The binder covered a patch of strands and adjoining loops on a DUF4430 domain-containing protein, where exposed isoleucine and methionine side chains lay among glycines, lysines and acidic residues.

Target sequence: MLGELLGEEKGKITGYRVVQTAGAGQKVEVSFQGSGKLLGIEIKEIATYASVMKPGGYMFGSGQGIIMTKDGESVCWVGQGTGRHKPGGGMSWRGAVYYETASQKLARLNGAAVVYEHDTDAHDNFTTKFWEWK

Starting design, a 74-residue minibinder: MTEKEALEQAKKIARRIKRELEEKGYKNVKVKIAEQRFIPLIGEKVLITQYKVSFIDNNGKKRYQRNYSWADVD

Computed backbone of the complex, before any changes:
């Protein structure tokens, strides 16, 4: 079951990098920057995920990011998910991320299974919400 | 804050991280600024600072970690 909303973020896609075009599975790396709150703490994030087109018209994504705070408490994540094109442009991503942090005040994130909703629009803006899967 | 002020803030954060780790009883605590970059981040200029941290924990194990901070720059 889903538990607490851990945080939310919004921001921009900052770049697309075509990595592979051979075969049926084109691969594009997508970088983004975000700002928001995680466990009530103001954060900024830089991240990149690889997006691979799969048979059946969905994208598979695998990525990682660095979440920063003003005081040097930081969190890294790895994660995966699937994405589908939205009518009118943008992507709807659903999946999971796993955090790792040395921060004592953010330490509850270590070992948590976290699911996300990450939605982009046609202008490369995004919003993301994170919940703990209990 | 100015660029100079943001660079000084990062030094203060490094000293605070070291002190906090020493207060936990860890030994051989080292905190160094490894990389600093002024970048645009969602239309705002920020300083991102990476800190390289090492210490011996209370179980005698050598630990390595990276911390990151951001500061708004005018």
């Amino acid at each position: 079951m889903l538990g607490e909303l851990l945080g939310e973020e919004k921001g921009k896609i900052t770049g697309y990098r075509v990595v592979q075009t051979a075969g049926a599975g084109q691969k594009v790396e997508v970088s983004f920057q975000g700002s928001g709150k995680l466990l009530g703490i103001e954060i900024k994030e830089i991240a990149t995920y690889a997006s691979v087109m799969k048979p059946g018209g969905y994208m598979f994504g695998s990525g990682q990011g660095i979440i920063m705070t003003k005081d040097g408490e930081s969190v890294c994540w790895v994660g995966q998910g699937t994405g589908r094109h939205k009518p009118g442009g943008g992507m709807s991503w659903r999946g999971a991320v796993y955090y790792e942090t040395a921060s004592q005040k953010l330490a509850r994130l270590n070992g948590a299974a976290v699911v996300y909703e990450h939605d982009t629009d046609a202008h490369d803006n995004f919003t993301t919400k994170f919940w703990e899967w209990k | 804050m100015t660029e100079k002020e943001a660079l000084e803030q990062a030094k203060k954060i490094a000293r605070r991280i070291k002190r906090e780790l020493e207060e936990k009883g860890y030994k051989n605590v080292k905190v160094k600024i490894a990389e600093q970059r002024f970048i645009p981040l969602i239309g705002e200029k920020v300083l991102i600072t990476q800190y390289k941290v090492s210490f011996i924990d209370n179980n005698g194990k050598k630990r390595y970690q990276r911390n990151y901070s951001w500061a708004d720059v005018d």

All structures and changes in binding were computed, and none was measured in the lab.

At the start, binder residues 40 to 42 lay along target Q33, G34 and S35. The binder's third strand ran beside target M68 and T69, and its first helix met target D71. Target K44 sat among several binder side chains.

The first variant changed binder L to D at position 41, in the first strand, where leucine had rested against target Q33 and K44. It was a poorer predicted binder than the start. Aspartate formed a salt bridge with K44, but neighboring binder I42 lost contact with target Q33 and G34, including a backbone hydrogen bond. The charge pair apparently could not make up for that disturbance.

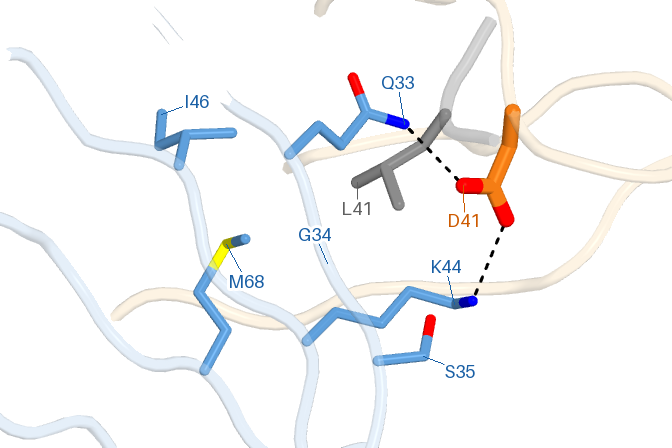
L to D at position 41, with the old side chain gray, the new one orange, and target residues including Q33 and K44 blue. Here and below, any dashes link polar atoms that lie close in one sampled model; the text goes by what most predictions agree on, which may be fewer bonds.

Changing L to N at position 41 replaced the same leucine, over target Q33 and K44, with a neutral amide. This underperformed in silico. Asparagine only grazed the target, and binder I42 lost the same contacts as before, suggesting that the loss of leucine's bulk mattered even without an added charge.

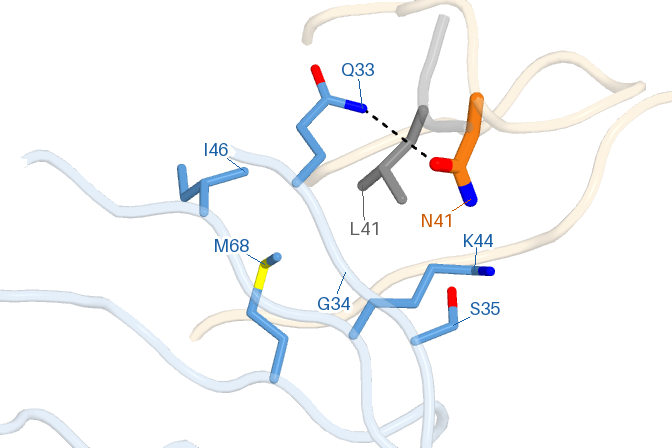
L to N at position 41, beside target Q33, S35 and K44.

Another variant combined R to F at position 16 with I to W at position 48. The helix arginine had hydrogen-bonded to the backbone of target D71, and the second-strand isoleucine had touched target M68. The pair was computed to be unfavorable. Tryptophan reached target I46 as well as M68, but phenylalanine hardly met D71, and binder Y68 and W70 lost their backbone hydrogen bonds to target S74 and T69. Either edit could have unsettled that strand.

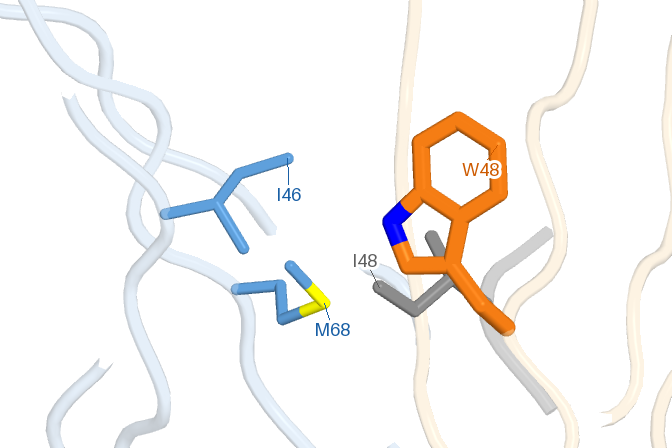
I to W at position 48, with target I46 and M68.

In the third strand, W to Y at position 70 replaced a ring that had contacted target E42, K44, M68, T69 and K70. The variant outperformed the start in silico and became the best design so far. Tyrosine kept the backbone pairing with T69 and traded E42 for target I43. Binder D72 gained a salt bridge with K44, although binder I42 left target S35. The smaller ring may have let the strand settle better around K44.

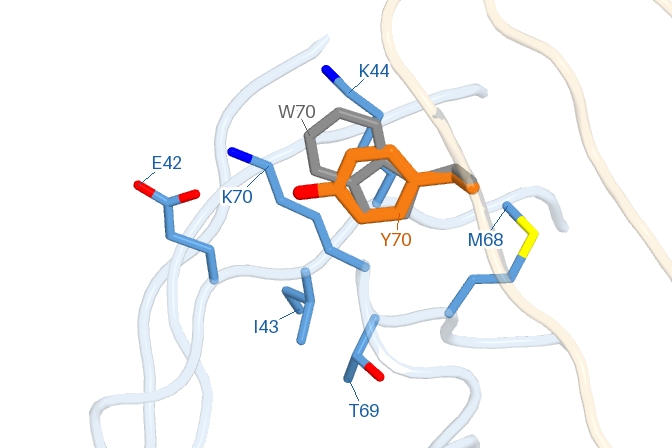
W to Y at position 70, among target E42, I43, K44, M68, T69 and K70.

With Y70 carried forward, I to R at position 13 altered a helix residue that had leaned on target D71. The result was a poorer predicted binder. Arginine lay against target K70 instead and hydrogen-bonded to its backbone. Giving up D71 to put a positive charge near a lysine was probably a poor exchange.

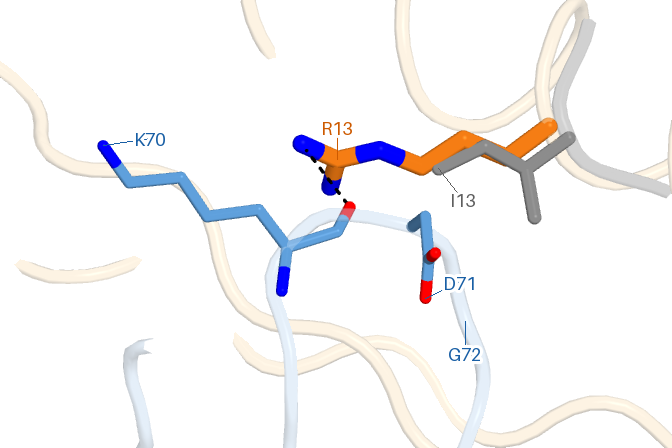
I to R at position 13, near target K70, D71 and G72.

The edit S to Y at position 69 enlarged a third-strand residue that had only brushed target M68, T69, K70 and G72. It was computed to be unfavorable. Tyrosine settled against K70, and binder D72 gained a salt bridge to the same lysine. These added contacts did not explain the decline.

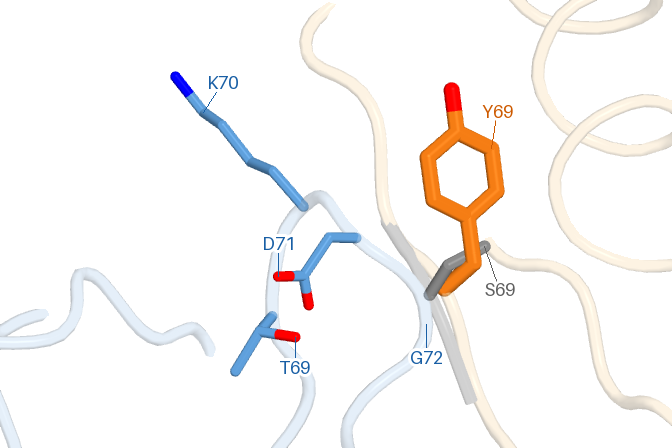
S to Y at position 69, alongside target T69 through G72.

On the same strand, R to Q at position 66 removed a charge from a residue with only glancing contact to target S74. Predicted binding was essentially unchanged, and the edit was not kept. Glutamine stayed just as peripheral, and binder I42 regained target S35 without evident benefit.

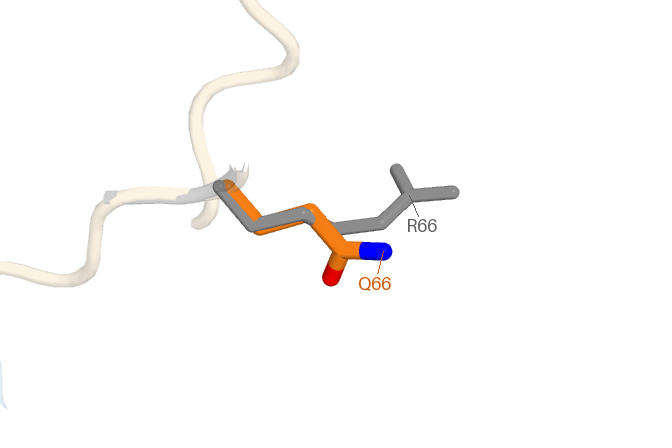
R to Q at position 66, with no target residue close enough to be drawn.

Next came D to L at position 72, replacing the third-strand aspartate that had paired with target K44. This variant was a far poorer predicted binder. It could not be placed reliably on the target, so its contacts were unknown. Leucine cannot form a salt bridge, which suggested that the charge pair had helped hold the binder in place.

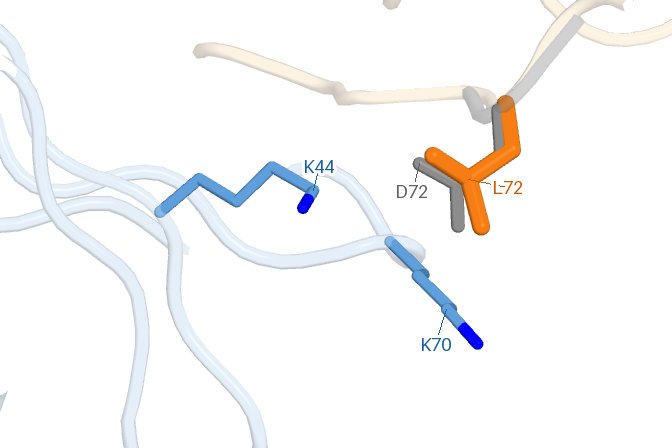
D to L at position 72, laid onto the earlier design's pose near target K44 and K70.

Back in the first strand, L to K at position 41 replaced the leucine touching target Q33 and K44. It underperformed the best design so far in silico. Lysine hydrogen-bonded to target S35 but brought its charge close to K44. Binder P40 lost its backbone hydrogen bond to Q33, and binder I42 came away from target Q33 and G34. Repulsion may have added to the disruption also seen with aspartate and asparagine.

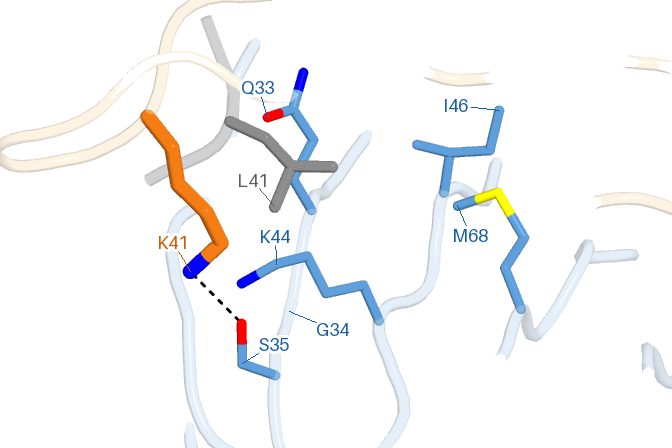
L to K at position 41, with target Q33, G34, S35 and K44.

One variant joined Y to K at position 68 with D to Q at position 72. The tyrosine had covered target I66, M68 and S74, with a backbone hydrogen bond to S74, while the aspartate had paired with target K44. Together the edits were computed to be strongly unfavorable, and no dependable binding arrangement emerged. Losing either the ring or the charge could have been responsible.

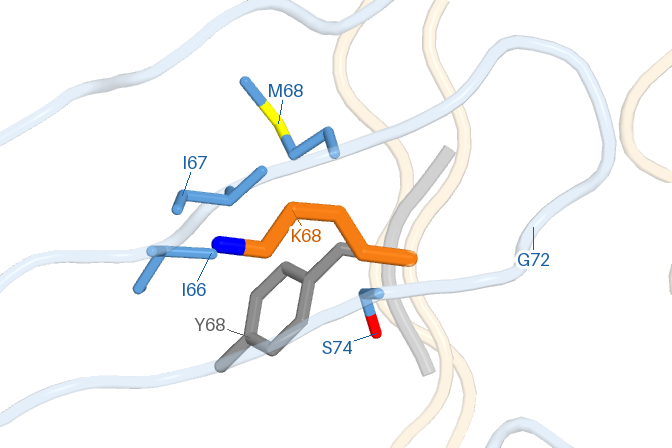
Y to K at position 68, laid onto the earlier design's pose beside target I66, M68 and S74.

The loop edit I to L at position 42 reshaped a residue that had touched target Q33 and G34 and made a backbone hydrogen bond to Q33. This gave a better predicted binder and was carried forward. Leucine kept those interactions and also reached target G11 and S35, while binder V46 lost contact with target K44. Branching farther from the backbone probably suited the shallow surface over the glycines.

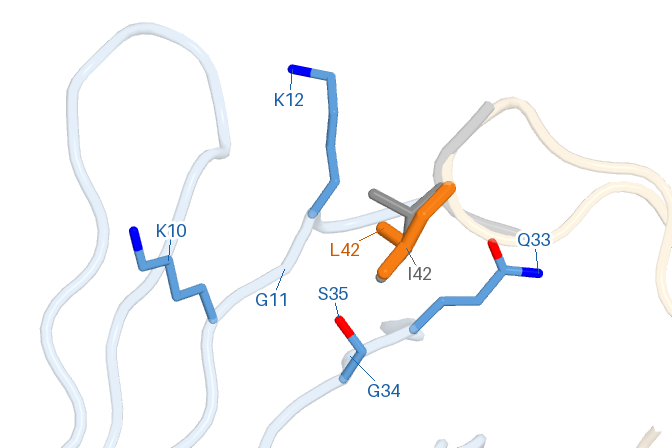
I to L at position 42, against target G11, Q33, G34 and S35.

The next variant paired L to F at position 41 with K to R at position 45. The leucine had lain on target Q33 and K44, whereas the second-strand lysine had no lasting target contact. The combination was computed to be favorable and became the best design so far. Phenylalanine extended the contact to target G34 and E45. Binder L42 traded target S35 for K12, and binder V46 returned to K44, though binder E44 lost its salt bridge there. Arginine made no persistent contact, so the ring seemed the likelier contributor, but neither edit was tested alone.

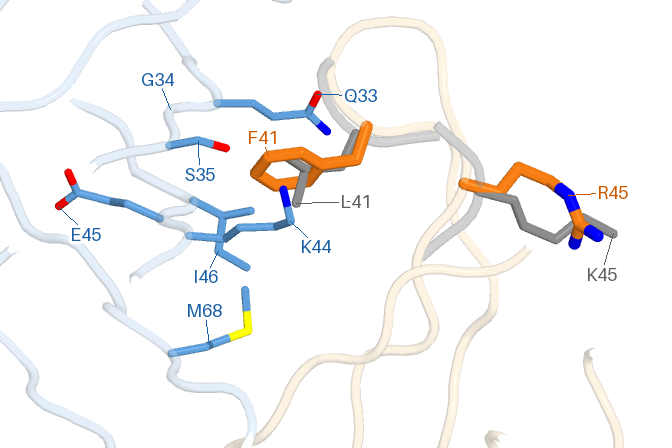
L to F at position 41 and K to R at position 45, with target Q33, G34, K44 and E45.

On that design, I to M at position 13 accompanied F to Y at position 41. The isoleucine had touched target D71, and the phenylalanine target Q33, G34, K44 and E45. The variant underperformed by a wide margin in silico. Methionine still met D71, and tyrosine hydrogen-bonded to the backbone of G34 and E45, but binder R16 lost its hydrogen bond to D71 and a salt bridge to target E73. A shifted helix or the cost of burying a hydroxyl could have been responsible.

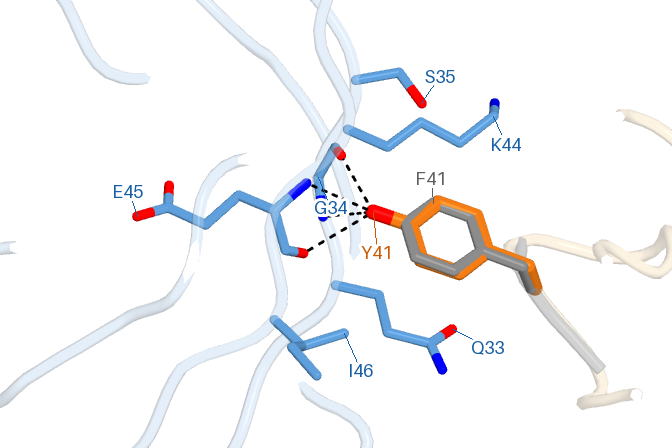
F to Y at position 41, near target Q33, G34, K44 and E45.

With L to Y at position 42, a ring replaced the loop leucine that had spanned target G11, K12, Q33 and G34. The edit was computed to be unfavorable. Tyrosine retained only G11 and K12 and lost the backbone hydrogen bond to Q33, while binder F41 left target E45. The ring was probably too bulky to sit as leucine had.

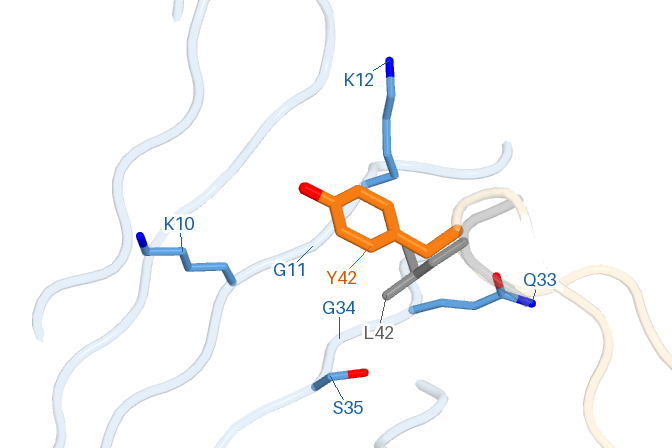
L to Y at position 42, beside target G11, K12, Q33 and G34.

L to Y at position 42 then recurred together with Y to N at position 70. Besides the leucine over target G11, K12, Q33 and G34, this removed the ring contacting target I43, K44, M68, T69 and K70. The variant was a much poorer predicted binder than the best design so far. Binder Y42 again lost Q33 and G34, despite a new hydrogen bond to the backbone of target K10. Asparagine hydrogen-bonded to the backbone of M68 and T69 but rested only against K44. Since the drop exceeded that for Y42 alone, losing the ring at 70 likely carried its own cost.

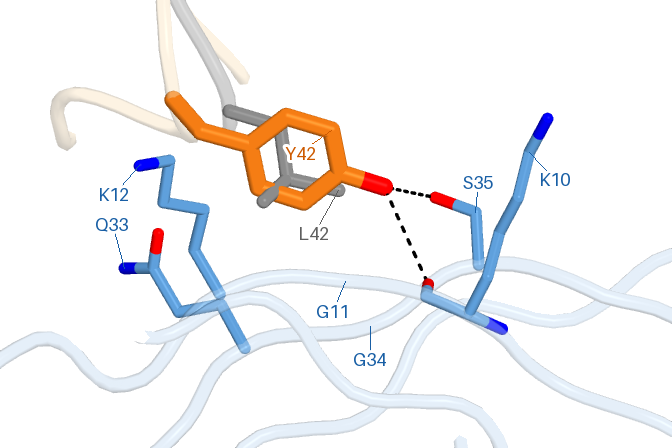
L to Y at position 42 in the paired variant, with target K10, G11, K12 and Q33.

The edit F to H at position 41 put a smaller, more polar ring where phenylalanine had covered target Q33, G34, K44 and E45. It performed about equally in silico, and F41 stayed. Histidine still lay on Q33 and K44 and hydrogen-bonded to the backbone of G34, perhaps offsetting its smaller footprint.

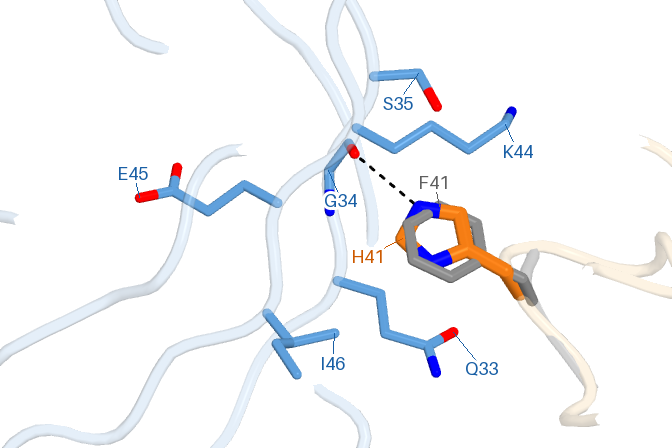
F to H at position 41, among target Q33, G34, K44 and E45.

In the third strand, Q to L at position 65 replaced a glutamine that by then only skimmed target A102. This was computed to be unfavorable. Leucine made firmer contact with A102, so the contacts offered no clear explanation.

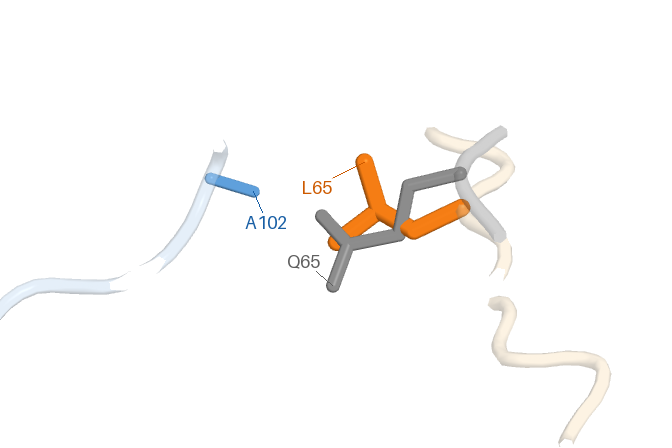
Q to L at position 65, next to target A102.

Changing L to F at position 42 again replaced the leucine lying across target G11, K12, Q33 and G34. The variant underperformed in silico. Like tyrosine, phenylalanine kept only G11 and K12 and lost the backbone hydrogen bond, and binder F41 lost target E45. This pointed to the ring itself, with or without a hydroxyl, as the difficulty.

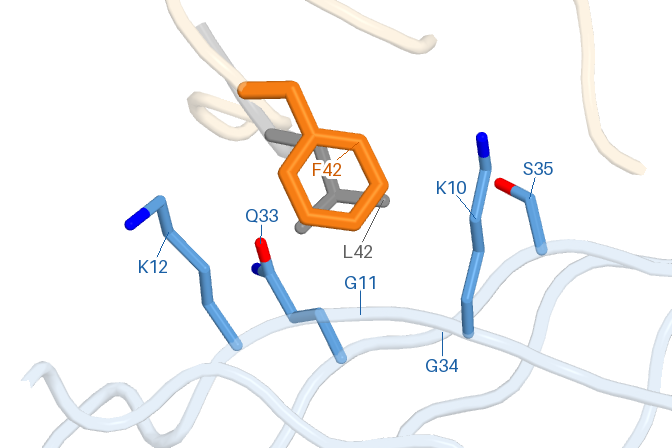
L to F at position 42, with target G11, K12, Q33 and G34.

The best design overall carried W to Y at position 70, I to L at position 42, L to F at position 41 and K to R at position 45. It was a far better predicted binder than the start, with a confidently modelled interface.

Final sequence: MTEKEALEQAKKIARRIKRELEEKGYKNVKVKIAEQRFIPFLGERVLITQYKVSFIDNNGKKRYQRNYSYADVD

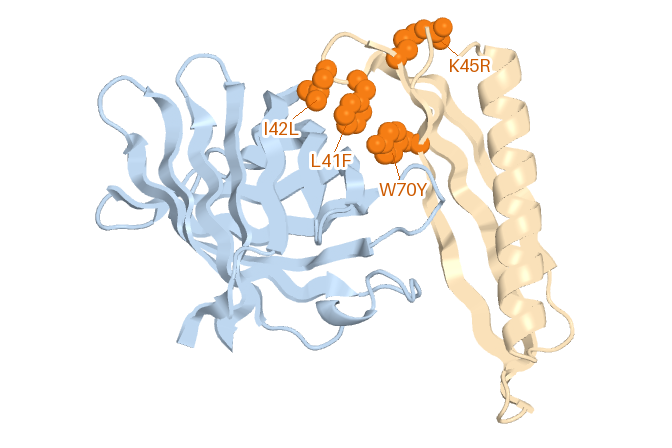
The whole final complex, with the target pale blue, the binder pale orange, and side chains that differ from the start as orange spheres.

The predictions favored a binder that held two neighboring patches through close side-chain fit and backbone hydrogen bonds. Around target Q33 and G34, they preferred phenylalanine or histidine at binder position 41 and leucine at 42. Around target M68 and K44, they favored tyrosine at binder position 70 and an aspartate at 72 to pair with the lysine. Binder Y68, I48 and R16 also supported the modelled interface, though each was changed only alongside another edit.

The predictions disfavored aspartate, asparagine or lysine at binder position 41, aromatic rings at 42, and especially leucine at 72. They also went against arginine at 13, leucine at 65 and tyrosine at 69. New contacts alone did not ensure better predicted binding, and every variant that gave up a backbone hydrogen bond to target Q33, T69 or S74 underperformed in silico.